The target was a nucleotidyltransferase from Microbacteriaceae.

Target sequence: MNTVTDRSATIWTDGTLPQRMYWRDRRWRVTDTPTALFGEPEYSHPLMTHSPLARIGWRFQATDENGESVVVDAVRVDNEWVIARTYQ

Starting nanobody, numbered sequentially along the chain: QVQLVESGGGLVQAGGSLRLSCAASGRTSYLGTVGWFRRAPGKEREFVATILLFYGLTFYTDSVKGRFTISRDHAKNTVSLQMNSLRPEDTAVYYCAASNSGTLSRGEEAYSYWGQGTRVTVSA

A model of the two together, with the target as the first chain:
Amino acid sequence: MNTVTDRSATIWTDGTLPQRMYWRDRRWRVTDTPTALFGEPEYSHPLMTHSPLARIGWRFQATDENGESVVVDAVRVDNEWVIARTYQ
Amino acid sequence: QVQLVESGGGLVQAGGSLRLSCAASGRTSYLGTVGWFRRAPGKEREFVATILLFYGLTFYTDSVKGRFTISRDHAKNTVSLQMNSLRPEDTAVYYCAASNSGTLSRGEEAYSYWGQGTRVTVSA
């Protein structure tokens, strides 16, 4: 369970936005409009005026061949995608 | 900018434990990723562990998996490296490194801020 394989995903993009994913031995279609993820600061100073951190990945809804859906946070690690969080 | 200061190094017998801390100061609200690197005598500096702060997502070099744990202190803007079951080959100067980009990486080039290092010596 600690292996990179459990968190690893292959994600195909149209140059920017996730379109399809292979993950947990299933093929998934992206079925919403992906939301950009940024490394948000923990409790920013209330007067902070700086731009957010760079984009680290995407949150999107993925639907498999059986119609089952999951929302994932996918983040980039080096040249790989890792699923950092799932939502039901 | 950001200043990083490591602490917690020292001399320990094989099988022992140490806890390193990395204190960050300055414009730290933009830090997205913190890592630990080490340089053993006569060797190049190598990746040890990294954490993506927002998700708590962690990665380790193979030789330390199961023995070292990187974590953040939610209250104090610090990152720690708990080192258990230490071996003589863990002897090195340990460096804290940070990036304000959200890119997780095992490569030194992704980290813009570096501490001065803290020495860990593990005796046989």
């Amino acid at each position: 369970m600690n292996t990179v394989t459990d968190r690893s995903a292959t994600i195909w993009t149209d140059g920017t936005l996730p379109q399809r994913m292979y993950w947990r031995d299933r093929r998934w279609r992206v079925t919403d409009t992906p939301t950009a993820l940024f490394g948000e600061p923990e409790y920013s100073h209330p007067l902070m005026t700086h731009s957010p951190l760079a984009r680290i990945g995407w949150r999107f809804q993925a639907t498999d061949e059986n119609g089952e859906s999951v929302v994932v946070d996918a983040v980039r690690v080096d040249n790989e995608w890792v699923i950092a969080r799932t939502y039901q | 900018q950001v200043q990083l200061v490591e602490s917690g190094g020292g001399l320990v017998q094989a099988g022992g434990s140490l806890r390193l801390s990395c204190a960050a100061s300055g414009r730290t609200s933009y830090l997205g990723t913190v890592g630990w690197f080490r340089r053993a005598p006569g060797k190049e500096r190598e990746f040890v562990a990294t954490i993506l702060l927002f998700y708590g997502l962690t990665f380790y070099t193979d030789s330390v998996k199961g023995r070292f744990t990187i974590s953040r202190d939610h209250a104090k803007n610090t990152v720690s490296l708990q080192m258990n079951s230490l071996r003589p080959e863990d002897t090195a100067v340990y460096y804290c490194a940070a990036s304000n980009s959200g890119t997780l990486s095992r490569g030194e080039e992704a980290y813009s801020y570096w501490g001065q290092g803290t020495r860990v010596t593990v005796s046989a």

All structures and mutation effects described here came from computational predictions, and none was measured.

## Design 1: Leu57Gln

The starting nanobody was the first template, meaning the best design so far and the one being mutated. Leu57Gln replaced a CDR2 leucine that lay against the target's Arg7, Val82 and Ala84. We rated it a loser for predicted binding and kept the leucine. The variant could not be placed reliably on the target. A polar amide was probably a poor partner for the nonpolar valine and alanine.

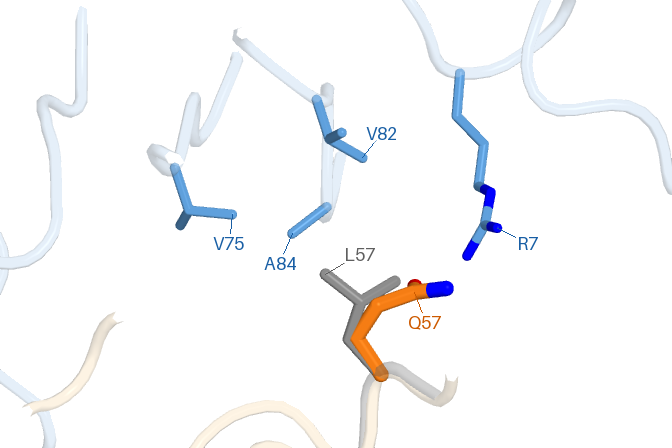
Leu57Gln laid onto the template's pose, with the old side chain in gray, the new one in orange, and target Arg7, Val75, Val82 and Ala84 in blue. Here and below, any dashes link polar atoms that lie close in one sampled model; only those that persist from model to model count as bonds in the text.

## Design 2: Leu57Gly

Leu57Gly removed the same side chain from its place against target Arg7, Val82 and Ala84. The variant was predicted to associate less readily than the template and was dropped. Again no dependable binding pose emerged. Together with the glutamine result, this suggested that the patch needed nonpolar bulk to cover it.

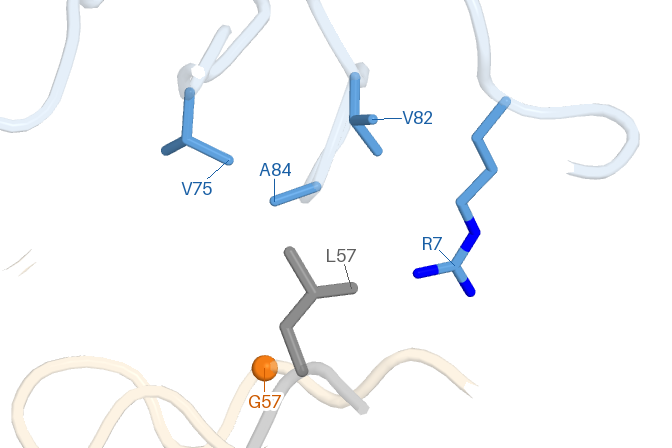
Leu57Gly beside target Arg7, Val75, Val82 and Ala84.

## Design 3: Phe54Lys

Phe54Lys put a flexible, positively charged side chain in CDR2, where an aromatic ring had rested on target Glu40. After this mutation, the binder showed a large gain in predicted affinity and became the template. Lys54 kept the contact with Glu40 and added a hydrogen bond to the backbone of target Phe38. An amine probably suited this acidic loop better than a phenyl ring, which offered neither a hydrogen bond donor nor a complementary charge.

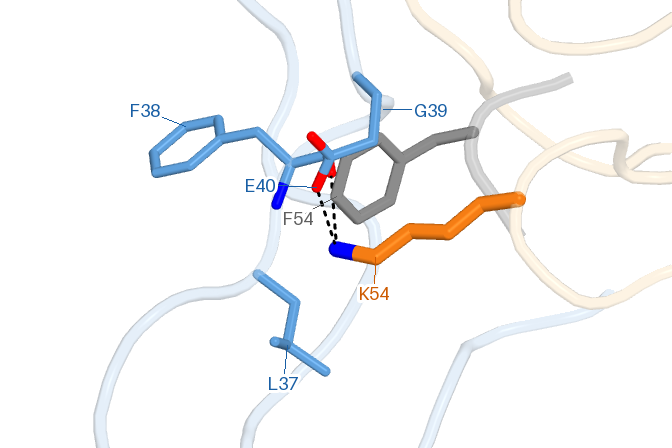
Phe54Lys beside target Leu37, Phe38, Gly39 and Glu40.

## Design 4: Asn100Gly

Asn100Gly removed a CDR3 side chain that had no consistent contact with the target. We called it a winner for predicted binding, and the template now carried Phe54Lys/Asn100Gly. Gly100 itself only grazed target Leu53, but binder Ser101 gained a backbone-to-backbone hydrogen bond with target Ala54, and binder Arg106 gained a salt bridge with target Glu80. In exchange, the binder lost the packing of Lys54 against target Glu40 and the backbone bond from Leu104 to target Asp78. Glycine may have helped indirectly, by letting CDR3 settle into a better-fitting shape.

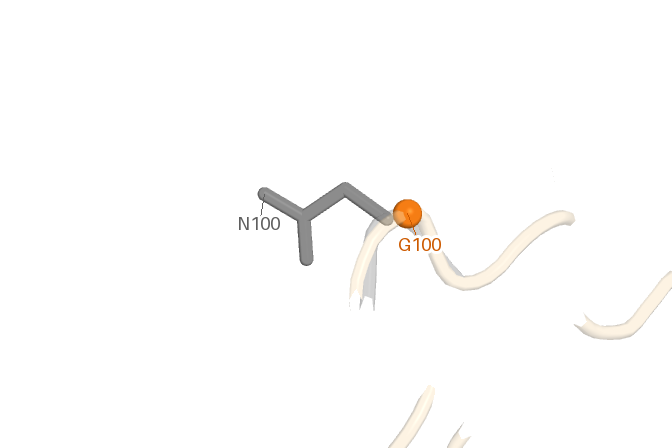
Asn100Gly, with the old binder laid onto the new pose and no target residue near enough to draw.

## Design 5: Leu104Ile

Leu104Ile moved the branch point of a CDR3 side chain that sat against target Val77. The variant was expected to associate about as readily as the template, so leucine stayed. Ile104 made only light contact along target Val75 to Asp78, and binder Tyr30 stopped packing against target His50. The site seemed to accept either aliphatic shape.

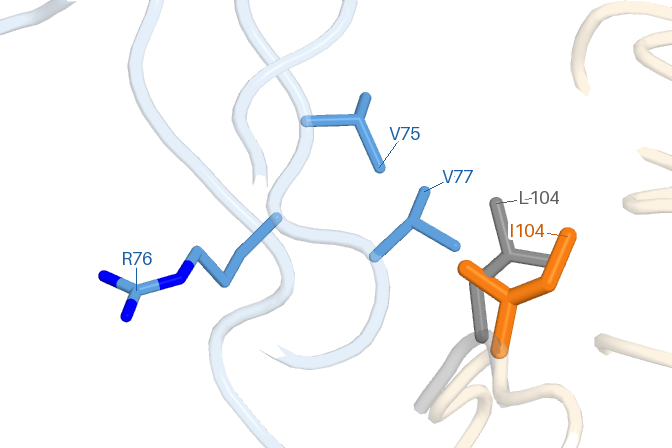
Leu104Ile beside target Val75, Arg76 and Val77.

## Design 6: Gly102Pro

Gly102Pro replaced a CDR3 glycine that brushed target Gly39 and Ile56. With proline there, the binder showed a large loss in computed affinity relative to the template, and the mutation was discarded. The pose was too uncertain for contacts to be read. Proline restricts the backbone and adds bulk, and either effect could have disturbed the loop so close to the target.

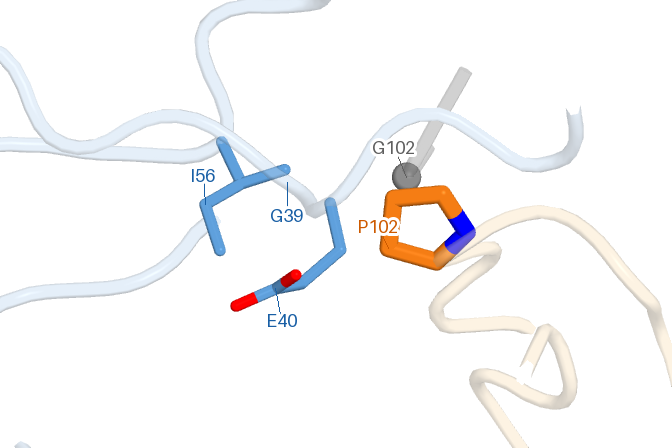
Gly102Pro near target Gly39, Glu40 and Ile56.

## Design 7: Ser105Asn

Ser105Asn enlarged a small polar CDR3 residue that hydrogen-bonded to target Asp78. We judged it a heavy loser for predicted binding and retained serine. Asn105 hardly reached Asp78, and the binder lost the Arg106 salt bridge to target Glu80 and the packing of Tyr30 on target His50. New contacts with Asp78, through the backbone of binder Leu104 and through Arg106, did not compensate. The longer amide probably could not reproduce the geometry of serine's bond.

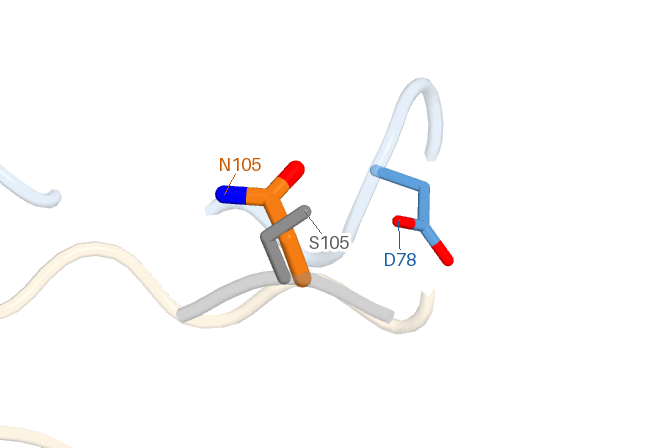
Ser105Asn beside target Asp78.

## Design 8: Tyr30Ser

Tyr30Ser shortened a CDR1 residue that, in the template, lay against target Pro41 and His50 and hydrogen-bonded to the histidine. The variant was modelled as associating less readily than the template and was set aside. Ser30 found no lasting partner, and binder Ser101 lost its backbone bond with target Ala54. A hydroxyl alone seemed insufficient without the reach and broad surface of the ring.

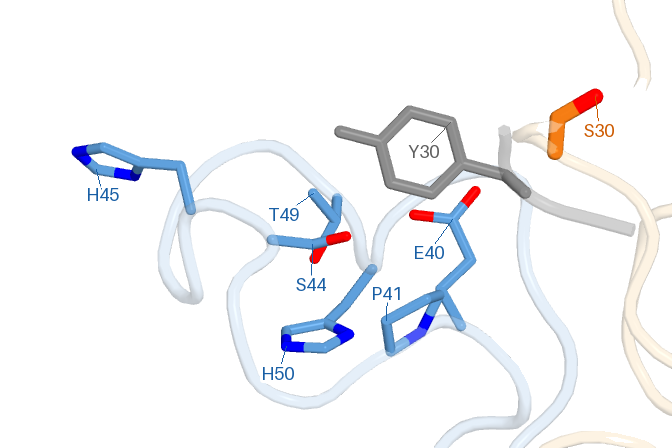
Tyr30Ser with target Glu40, Pro41, Ser44, His45, Thr49 and His50.

## Design 9: Ser105Ile

Ser105Ile swapped the serine bonded to target Asp78 for a branched, nonpolar residue. After the swap, the binder showed a loss in predicted affinity, and the template was unchanged. In a shifted pose, Ile105 leaned on target Val77 and bonded to Asp78 through its backbone. Binder Thr103 picked up target Ile56 and Asp78, while binder Leu52, Ser101 and Leu104 lost their respective contacts with target Ile56, Ala54 and Val77. The rearrangement apparently cost more than it returned.

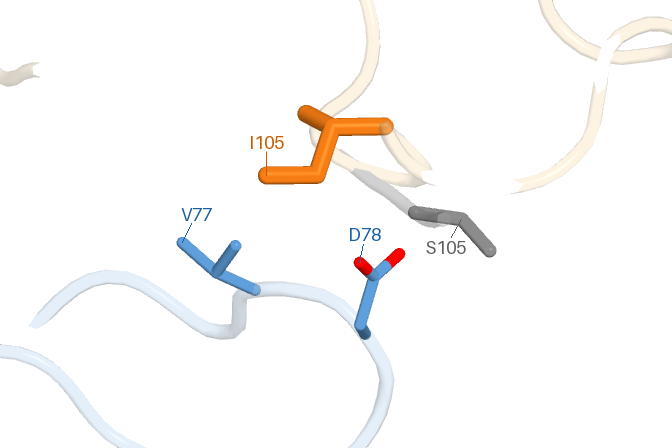
Ser105Ile beside target Val77 and Asp78.

## Design 10: Lys54Ile

Lys54Ile replaced the lysine that bonded to the backbone of target Phe38 and rested on Gly39. We counted it a loser for predicted binding by a wide margin, and lysine stayed. Ile54 only skimmed Phe38, the pose moved, and binder Tyr30 and Leu52 came away from target His50 and Ile56. Like phenylalanine, isoleucine had no charge or side-chain donor, which supported the idea that this loop preferred a polar partner.

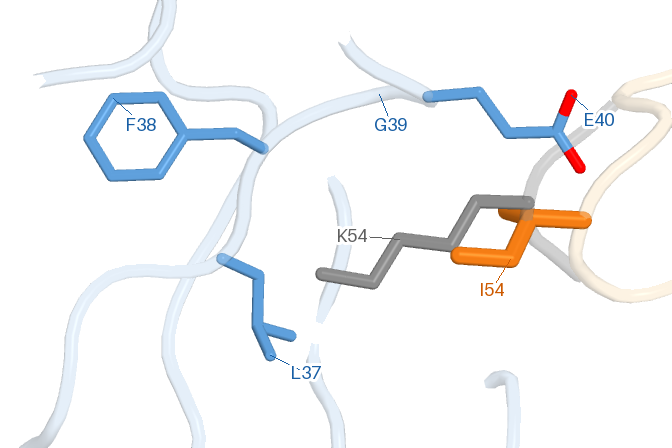
Lys54Ile beside target Leu37, Phe38, Gly39 and Glu40.

## Design 11: Arg106Glu

Arg106Glu reversed the charge of a CDR3 residue that formed salt bridges with target Asp78 and Glu80 and also bonded to Asp78 through its backbone. The variant was predicted to associate far less readily than the template and was rejected. No trustworthy pose was obtained. Glutamate could not have kept the salt bridges and was probably repelled by the acidic pair.

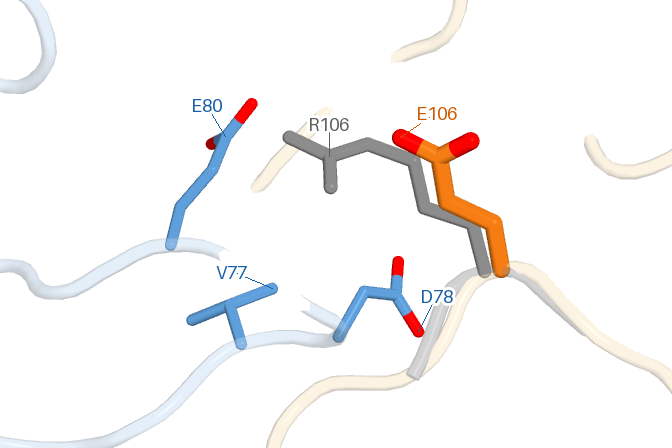
Arg106Glu laid onto the template's pose, with target Val77, Asp78 and Glu80.

## Design 12: Leu104His

Leu104His introduced a polar ring where the binder's leucine met target Val77. With this mutation, the binder showed a steep loss in modelled affinity relative to the template, which kept its leucine. His104 still lay against Val77, but binder Leu52, Ser101 and Arg106 lost their respective interactions with target Ile56, Ala54 and Glu80. Since isoleucine had been tolerated, the polarity or flat shape of histidine may have unsettled the surrounding interface.

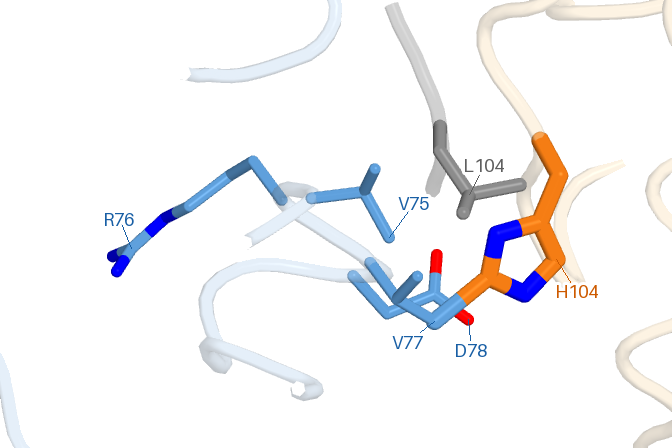
Leu104His beside target Val75, Arg76, Val77 and Asp78.

## Design 13: Lys54Arg

Lys54Arg kept the positive charge but enlarged the residue that contacted target Phe38 and Gly39. We rated it a loser for predicted binding and did not carry it forward. Arg54 preserved the hydrogen bond to the Phe38 backbone but came close to target Arg59, and binder Tyr30 no longer rested on target His50. Repulsion between the arginines was a plausible cause, while the surviving bond may explain why the loss was smaller than with isoleucine.

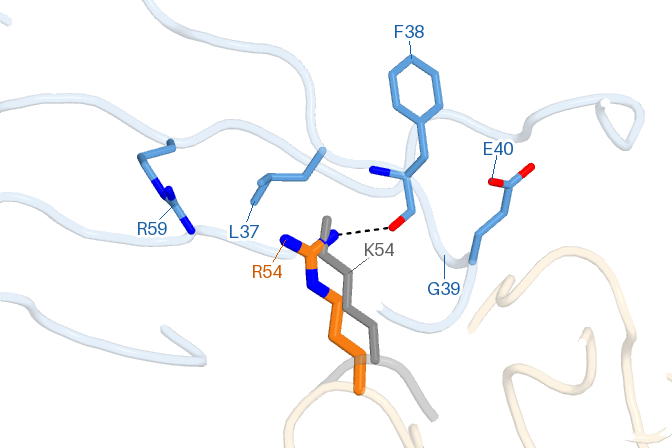
Lys54Arg with target Leu37, Phe38, Gly39, Glu40 and Arg59.

## Design 14: Arg106Asn

Arg106Asn put a short, neutral amide in place of the arginine that bridged target Asp78 and Glu80. The variant was expected to associate much less readily than the template, so arginine remained. Its position on the target could not be established. Removing the arginine was costly even without a charge reversal, which suggested that the salt bridges themselves mattered.

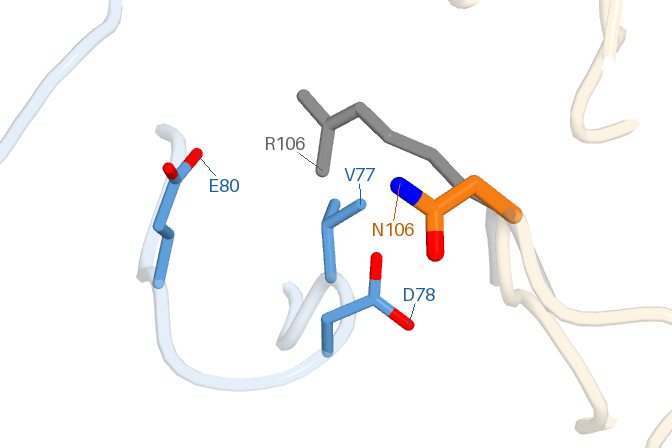
Arg106Asn laid onto the template's pose, with target Val77, Asp78 and Glu80.

## Design 15: Ser105Arg

Ser105Arg placed a long, positive side chain where serine hydrogen-bonded to target Asp78. After this mutation, the binder showed a large loss in predicted affinity, and the template stood. Arg105 made only glancing contact with Asp78 and formed no salt bridge. The pose shifted, and binder Tyr30, Leu52 and Tyr55 lost their packing against target His50, Ile56 and Val75, respectively. Asparagine, isoleucine and arginine are all larger than serine, so limited room was a likely common factor.

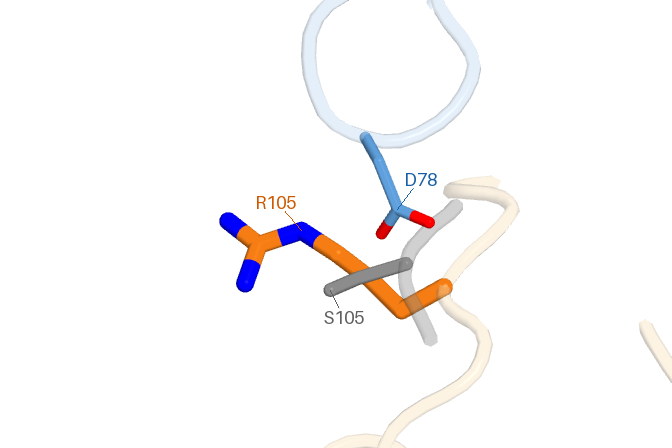
Ser105Arg beside target Asp78.

## Design 16: Gly107Pro

Gly107Pro replaced a CDR3 glycine in faint contact with target Asp78. We called it a heavy loser for computed binding and kept glycine. Pro107 touched Asp78 just as lightly, but the neighbouring Arg106 lost its salt bridge with target Glu80, and binder Tyr30 and Leu52 no longer sat against target His50 and Ile56. A stiffer backbone may have kept the arginine from reaching both of its partners.

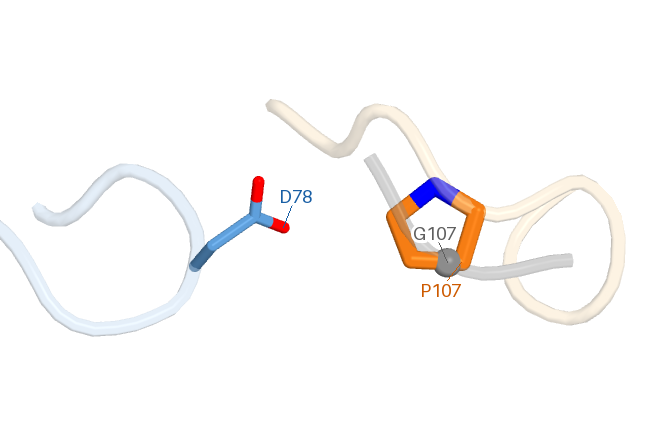
Gly107Pro near target Asp78.

## Design 17: Ser29Gly

Ser29Gly removed a CDR1 side chain that only brushed target Pro41 and Met48. The variant was predicted to associate about as readily as the template and was not adopted. Gly29 had no persistent contact with the target, and the other contacts held. The serine had apparently contributed little.

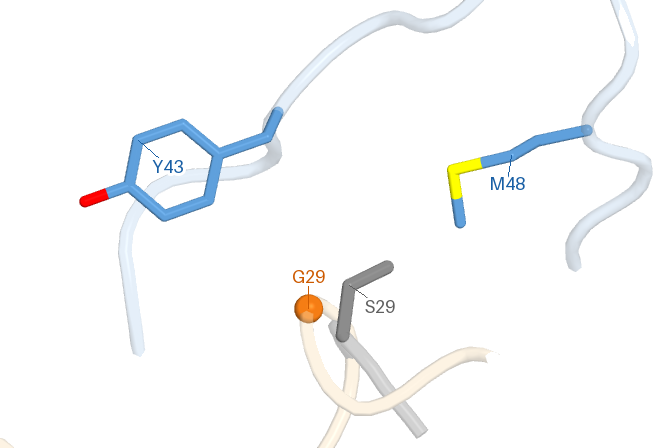
Ser29Gly near target Tyr43 and Met48.

## Design 18: Tyr30Ala

Tyr30Ala left a methyl group in place of the tyrosine side chain that engaged target Pro41 and His50. With alanine there, the binder showed a loss in expected affinity relative to the template, and tyrosine stayed. Ala30 kept only a marginal contact with Pro41. As with serine, the likely cost was the missing aromatic surface, and this time no contact elsewhere was lost.

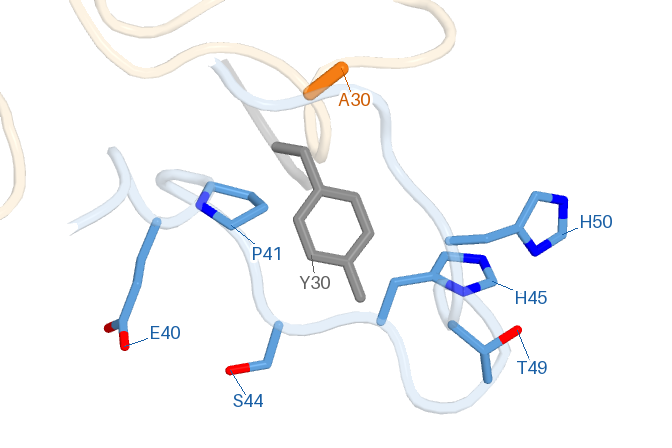
Tyr30Ala with target Glu40, Pro41, Ser44, His45, Thr49 and His50.

## Design 19: Ser29Leu

Ser29Leu put a larger, nonpolar side chain where serine grazed target Pro41 and Met48. We judged it a winner for predicted binding, and it became the template. Leu29 settled against target His50. On either side of it, binder Thr28 gained backbone hydrogen bonding with target Thr49, and binder Tyr30 gained a hydrogen bond to the backbone of target Gly39. Leucine probably reached a surface that serine and glycine could not, steadying CDR1 against the target's loop.

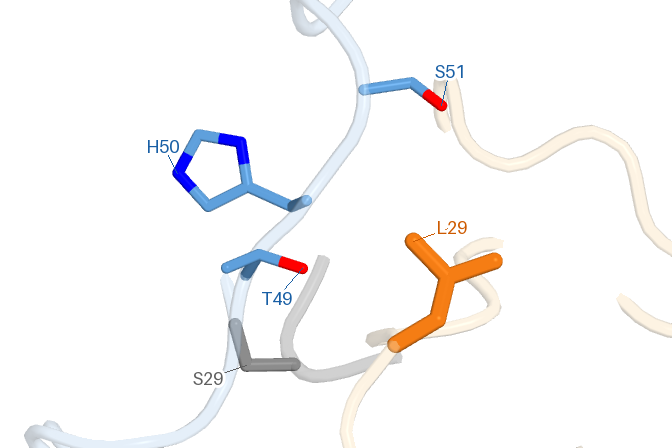
Ser29Leu, with the old binder laid onto the new pose, beside target Thr49, His50 and Ser51.

## Best design

The highest-ranked design carried Ser29Leu/Phe54Lys/Asn100Gly. It was predicted to bind far better than the starting nanobody, and its interface was modelled with confidence.

Final sequence: QVQLVESGGGLVQAGGSLRLSCAASGRTLYLGTVGWFRRAPGKEREFVATILLKYGLTFYTDSVKGRFTISRDHAKNTVSLQMNSLRPEDTAVYYCAASGSGTLSRGEEAYSYWGQGTRVTVSA

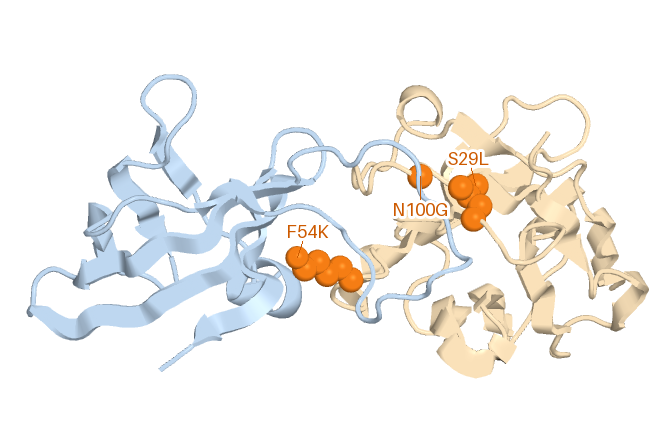
The whole final complex, with the target in pale blue, the binder in pale orange and the side chains that differ from the start as orange spheres.

## What the predictions favored

In the binder's CDR1, the predictions favored large side chains against the target's loop around Pro41 and His50. Leucine at 29 outperformed serine, which was interchangeable with glycine, and tyrosine at 30 outperformed both small replacements.

In CDR2, they favored lysine at 54, which in the final model bonded to the backbone of target Phe38 and formed a salt bridge with Glu40. Arginine was a poorer substitute, and the nonpolar residues tried were far poorer. Position 57 did best with leucine against target Arg7 and Val82. Binder Leu52 covered target Ile56, while Tyr55 and Phe59 lay across the target's strands, with Tyr55 bonded to target Asp73. These three were never mutated, so their importance rested on contacts alone.

In CDR3, the predictions favored glycine at 100, an aliphatic residue at 104 beside target Val77, a small serine at 105 for target Asp78, and arginine at 106 for target Asp78 and Glu80. They argued against proline in place of the glycines at 102 and 107, histidine at 104, larger side chains at 105, and removing or reversing the positive charge at 106.